# Binder notes: DUF1033 family protein from *Abyssicoccus albus*

Target, a DUF1033 family protein (possibly one domain of it): MGYQICIIKSDFEGWFLFDDWKDYIIHSTEVISDMDRFIDIYQSLYTQYSKCRNQIKIGEYDILSMSNPKEVTYCESCEEDLQIYYSFIILKDNDVCNSPVNLSGII

Starting binder, an antibody Fv (H: marks the heavy chain, L: the light chain, each numbered sequentially): VH: EVQLVESGGGLVQPGGSLRLSCAASGYTYKNVFDHWVRQAPGKGLEWVGYNNANVGDENYNEKFKGRFTISSDKSKNTAYLQMNSLRAEDTAVYYCSRKINYYGLDYWGQGTLVTVSS VL: DIQMTQSPSSLSASVGDRVTITCRASQAIYSFLAWYQQKPGKAPKLLIYSASSLQTGVPSRFSGSGSGTDFTLTISSLQPEDFATYYCQEYFVRTFTFGQGTKVEIK

Nothing here is measured: the structures are model predictions, and each effect comes from comparing how the model scores the interface with and without a swap.

## 1. H:D57T

H:D57 sits in CDR-H2, where it makes only slight contact with target K9 and I26. The swap replaces its acidic side chain with a small, neutral, polar one.

After H:D57T, the predicted affinity for the target is far lower, so the starting design stays the current lead. The model finds no reliable placement for this mutant, which leaves no new contacts to read. One plausible reason is the loss of a negative charge close to the positively charged K9.

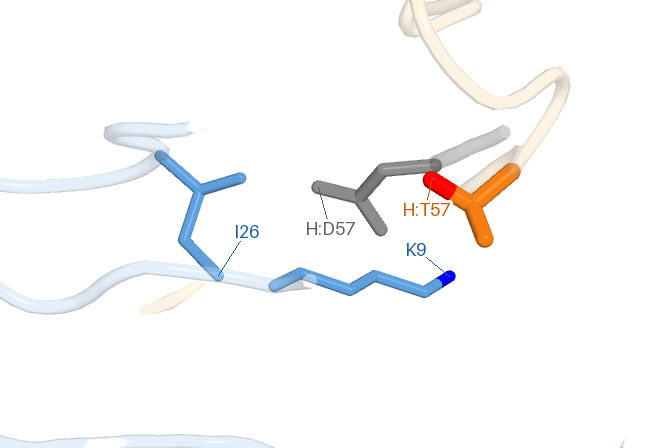
H:D57T laid onto the earlier design's pose, with target K9 and I26; the old side chain is gray, the new one orange and the target's residues blue. Throughout, dashed lines are the polar contacts of just the one model drawn; a bond that most other predictions lack is treated as absent in the text.

## 2. H:G56R

H:G56 is the CDR-H2 neighbor of D57. Having no side chain, it meets the target only through a backbone hydrogen bond to K9.

Relative to the current lead, H:G56R seems to favor complex formation with the target, by prediction. This mutant becomes the current lead. The backbone bond to K9 remains, and the arginine side chain adds hydrogen bonds to T73 and to the backbone of Y74. Elsewhere, H:Y102 no longer packs against S28. A polar side chain probably suits this spot better than glycine's lack of one.

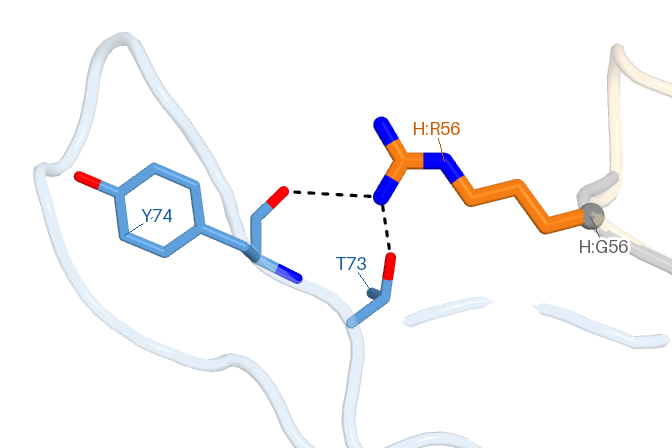
H:G56R beside target T73 and Y74.

## 3. H:F33K

H:F33, in CDR-H1, rests its aromatic ring against target I26. The swap puts a long, positively charged side chain there.

If H:F33K is introduced into the binder, binding to the target is predicted to weaken greatly. The current lead is unchanged. The mutant has no dependable modelled pose, so its contacts are unknown. The likely problem is a charged group taking the place of a greasy one beside a nonpolar isoleucine.

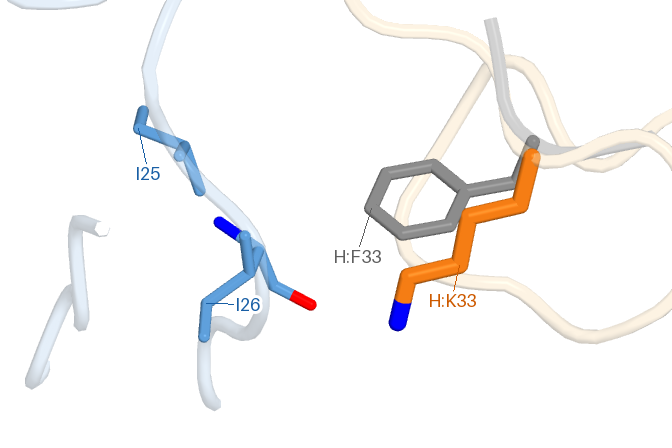
H:F33K laid onto the earlier design's pose, with target I25 and I26.

## 4. H:D57W, H:Y103T and L:F32L

Three swaps come together. H:D57 again only grazes K9 and I26. H:Y103, in CDR-H3, hydrogen-bonds to target Q4 and to the backbone of T29, and packs against T29 and E30. L:F32, in CDR-L1, packs against H27, T29 and I41.

In the presence of all three swaps, predicted binding to the target appears severely diminished, and the current lead stays in place. No trustworthy pose emerges to show what replaces the old contacts. The mutant gives up an acidic group near K9 and two aromatic rings, any of which could matter; the trial cannot separate them.

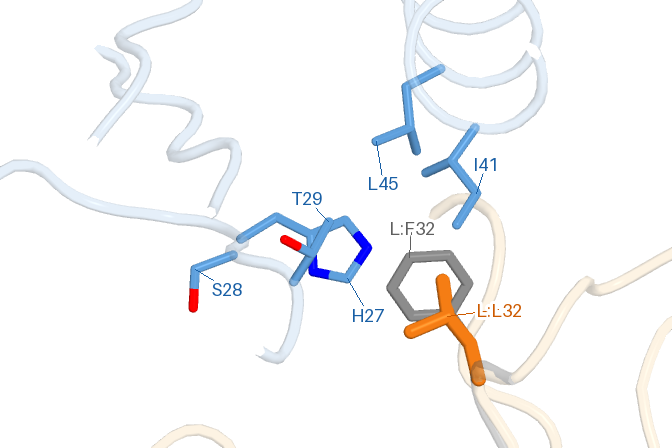
L:F32L laid onto the earlier design's pose, with target H27, S28, T29, I41 and L45.

## 5. L:S31F

L:S31 lies next to F32 in CDR-L1 and hydrogen-bonds to target R37. The swap trades a small polar side chain for a large aromatic one.

L:S31F likely makes the binder neither tighter nor looser than the current lead, as far as the model can tell, and it is not carried forward. The new ring packs against T29, I32, R37 and I41, while H:Y102 gains packing on T29 and E30. The added nonpolar contact may simply offset the lost hydrogen bond.

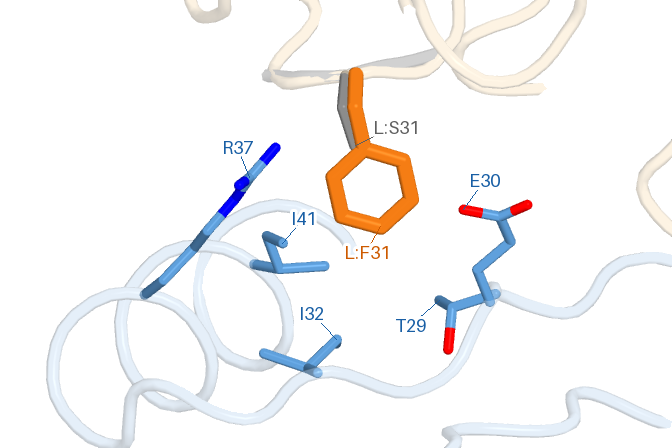
L:S31F among target T29, E30, I32, R37 and I41.

## 6. L:S31E and L:S53K

L:S31 still hydrogen-bonds to R37 in the current lead. L:S53, in CDR-L2, makes only passing contact with target E30. One swap introduces an acid, the other a base.

After L:S31E and L:S53K, the predicted affinity for the target is higher, and the double mutant becomes the current lead. L:E31 forms a salt bridge with R37, and L:K53 packs against E30. H:Y102 also regains packing on S28, and L:Y30 gains a hydrogen bond to D40. Each new side chain has the opposite charge to its target neighbor, a likely benefit, but the pair cannot be split into separate contributions.

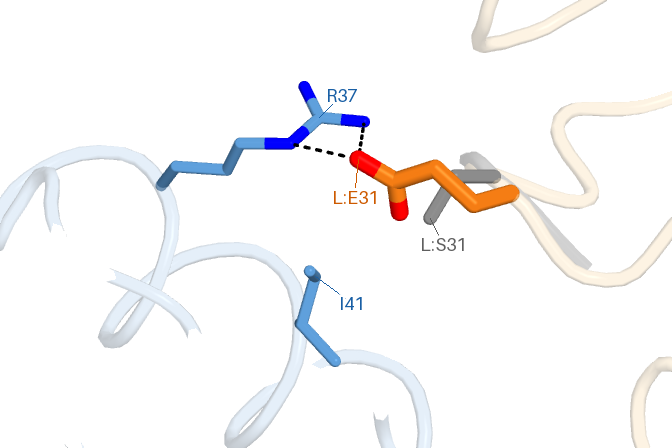
L:S31E beside target R37 and I41.

## 7. H:R56S

H:R56, gained in trial 2, makes its backbone hydrogen bond to K9 and uses its side chain to reach T73 and the backbone of Y74. Serine is much shorter but still polar.

Relative to the current lead, H:R56S seems to leave complex formation with the target unaffected, by prediction, so the lead keeps its arginine. Only the backbone bond to K9 survives in the mutant. The arginine's extra hydrogen bonds therefore seem to add little, and a small polar side chain may be enough here.

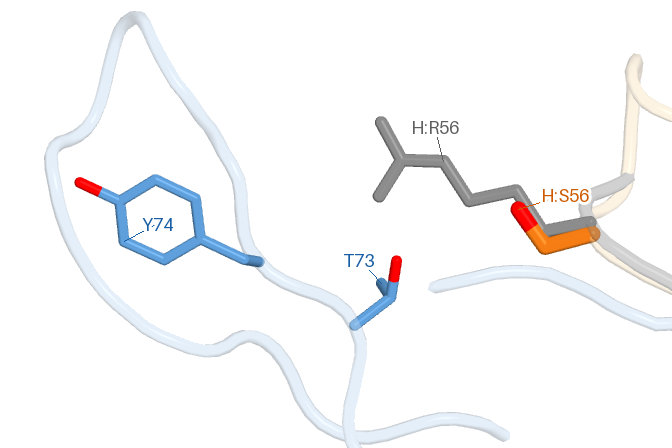
H:R56S beside target T73 and Y74.

## 8. H:F33W, H:V55I and H:Y102S

H:F33 packs against I26, and H:V55, in CDR-H2, against Y24 and I26. H:Y102, in CDR-H3, packs against I25, I26, H27 and S28 and hydrogen-bonds to the backbone of I25. Two of these swaps enlarge a nonpolar side chain; the third cuts a tyrosine down to serine.

If the three swaps are introduced into the binder, binding to the target is predicted to weaken greatly, and the current lead stands. H:W33 packs against I25 and I26, H:I55 keeps only Y24, and H:S102 keeps only a hydrogen bond to S28. H:N31 and H:N54 lose contacts with D23 and I25, and L:R94 comes close to target K9 and R53, which carry the same charge. The loss of the tyrosine's broad packing is one candidate cause, though the trial does not isolate it.

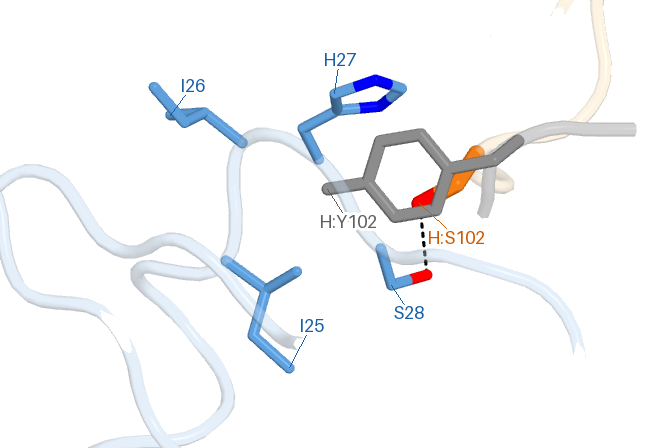
H:Y102S near target I25, I26, H27 and S28.

## 9. H:R56H and L:Y30R

H:R56 has the contacts described in trial 7. L:Y30, in CDR-L1, packs against target D40, I41 and S44 and hydrogen-bonds to D40 and S44.

In the presence of both swaps, predicted binding to the target appears diminished, and the current lead is kept. H:H56 retains just the backbone bond to K9. L:R30 still touches I41 and S44 but loses D40, and L:S50 loses its contacts with E30, despite some new packing by L:F32 and L:F92. Since H:R56S costs nothing noticeable, losing the tyrosine ring at L:30 is a reasonable suspect, but not a proven one.

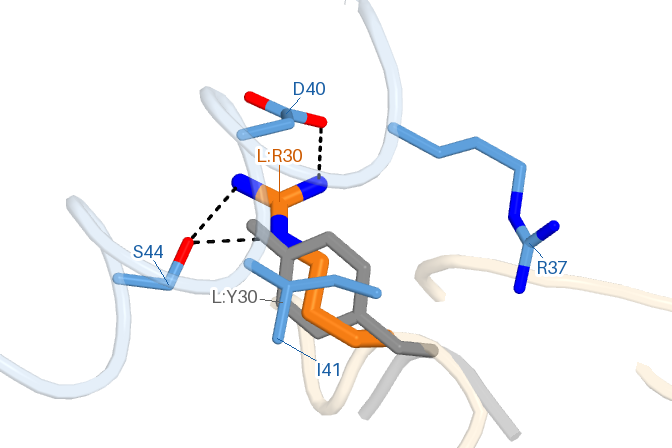
L:Y30R near target R37, D40, I41 and S44.

## 10. L:Y30F, L:K53H and L:F92R

L:Y30 has the contacts described in trial 9, and L:K53 packs against E30. L:F92, in CDR-L3, makes a backbone hydrogen bond to H27 and packs against L45 and Q48.

The triple mutant is likely a much looser binder than the current lead, by prediction, and is dropped. L:F30 keeps its packing but loses both hydrogen bonds, L:H53 has no lasting target contact, and L:R92 loses L45. A charged side chain in place of an aromatic one beside leucine is a plausible cost, though the blame cannot be assigned to one swap.

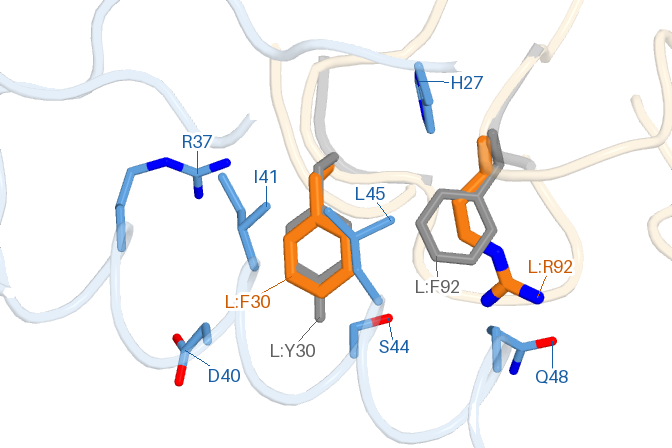
L:Y30F and L:F92R near target H27, R37, D40, I41, S44, L45 and Q48.

## 11. H:Y103L and L:Y91W

In the current lead, H:Y103 only skims target E30, and L:Y91, in CDR-L3, only skims H27. Leucine is smaller and nonpolar; tryptophan is a larger aromatic.

After these two swaps, the predicted affinity for the target is about the same, and the current lead remains. H:L103 has no steady contact, while L:W91 now packs against H27. Both original side chains contribute little contact, which may be why changing them matters little.

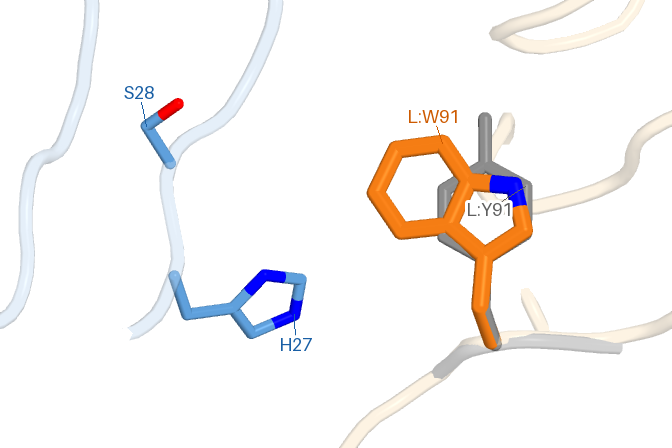
L:Y91W beside target H27 and S28.

## 12. L:S50N

L:S50, in CDR-L2, packs against target E30 and hydrogen-bonds to it. Asparagine is larger but also polar and uncharged.

Relative to the current lead, L:S50N seems to leave complex formation with the target unaffected in the model, and it is not adopted. L:N50 still packs against E30 but without the hydrogen bond. L:Y30 loses its bond to D40 and L:K53 its packing on E30, while L:F32 gains I41. The similar polarity of the two side chains may explain the small effect.

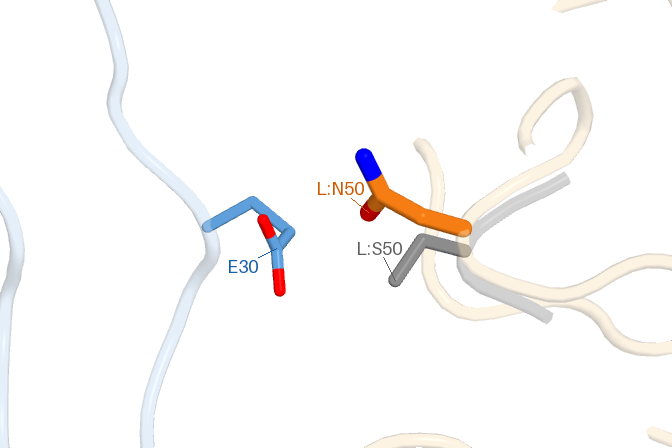
L:S50N beside target E30.

## 13. H:V55A

H:V55 packs against target Y24 and I26. Alanine keeps the nonpolar character but is smaller.

If H:V55A is introduced into the binder, binding to the target is predicted to stay about the same, so valine remains in the current lead. H:A55 makes only light contact with K9, Y24 and I26. H:D57 now packs against I26, which may partly compensate, although H:R56 loses its bond to the backbone of Y74 and L:R94 moves near the like-charged K9.

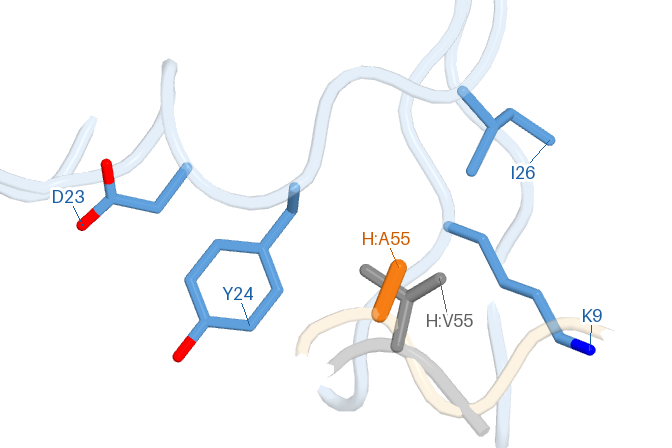
H:V55A near target K9, D23, Y24 and I26.

## 14. H:K99Q, H:Y103L and L:F92Y

H:K99, in CDR-H3, has no steady target contact, and H:Y103 only skims E30. L:F92 makes its backbone hydrogen bond to H27 and packs against L45 and Q48.

In the presence of these three swaps, predicted binding to the target appears enhanced, and the triple mutant becomes the current lead. H:Q99 still makes no steady contact, and H:L103 packs against E30. L:Y92 keeps the backbone bond and Q48, loses L45 and gains a hydrogen bond to S44. H:D57 loses a salt bridge with K9, and H:Y102 loses I25 and S28. The tyrosine's added polar contact may help, but no single swap can take the credit.

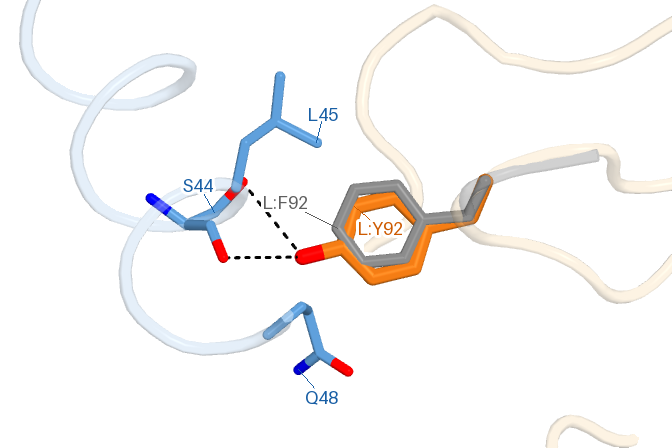
L:F92Y near target S44, L45 and Q48.

## 15. H:N54G, H:D57N and L:S50P

H:N54, in CDR-H2, uses its side chain to hydrogen-bond to the backbone of target D23. H:D57 lightly touches K9 and I26, and L:S50 lightly touches E30.

These swaps together likely make a much looser binder than the current lead, by prediction, and the lead holds. There is no reliable pose to compare. Glycine cannot supply the side-chain bond to D23, and asparagine lacks the negative charge of H:D57; either loss could contribute.

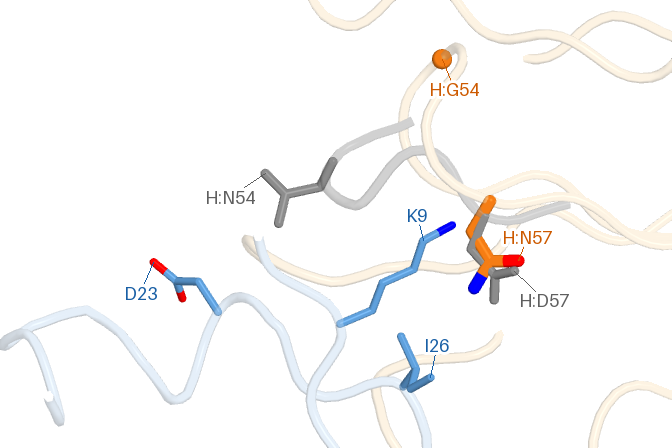
H:N54G and H:D57N laid onto the earlier design's pose, with target K9, D23 and I26.

## The final design

The overall best is the mutant from trial 14, which carries H:G56R, H:K99Q, H:Y103L, L:S31E, L:S53K and L:F92Y. Its predicted gain over the starting design is large.

Final binder: VH: EVQLVESGGGLVQPGGSLRLSCAASGYTYKNVFDHWVRQAPGKGLEWVGYNNANVRDENYNEKFKGRFTISSDKSKNTAYLQMNSLRAEDTAVYYCSRQINYLGLDYWGQGTLVTVSS VL: DIQMTQSPSSLSASVGDRVTITCRASQAIYEFLAWYQQKPGKAPKLLIYSASKLQTGVPSRFSGSGSGTDFTLTISSLQPEDFATYYCQEYYVRTFTFGQGTKVEIK

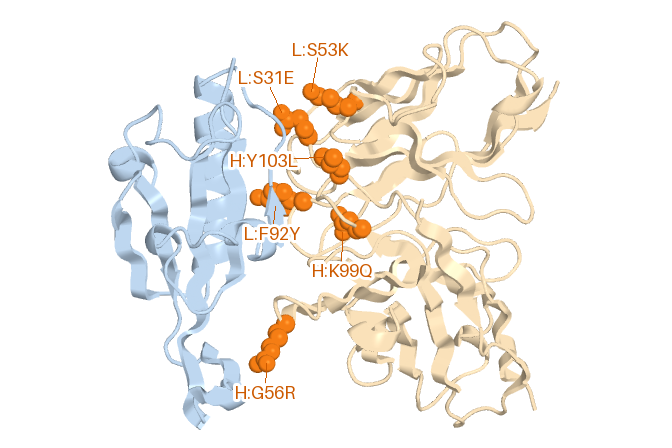
The whole final complex, with the target pale blue, the binder pale orange and the side chains that differ from the start as orange spheres.

## What this target wants from a binder

On the heavy chain, the predictions favor a nonpolar aromatic at H:33 against I26; lysine there is strongly disfavored. They also favor keeping the acid at H:57: losing it is costly on its own in H:D57T, and both other mutants without it fare badly. H:56 does better with a polar side chain than with glycine, and serine serves about as well as arginine. H:55 tolerates alanine. H:N54 and H:Y102 look worth keeping for their contacts with D23 and the I25–S28 strand, but they were changed only alongside other residues.

On the light chain, aromatics at L:30, L:32 and L:92 fit the surface around H27, I41, S44 and Q48. Replacing them with arginine or leucine occurs only in weaker combinations, so that advice is tentative. An acid at L:31 can pair with R37, though its benefit was seen only together with L:S53K. L:50 accepts serine or asparagine.

Above all, the predictions favor matching opposite charges to K9 and R37, and avoiding charged side chains against the nonpolar I26.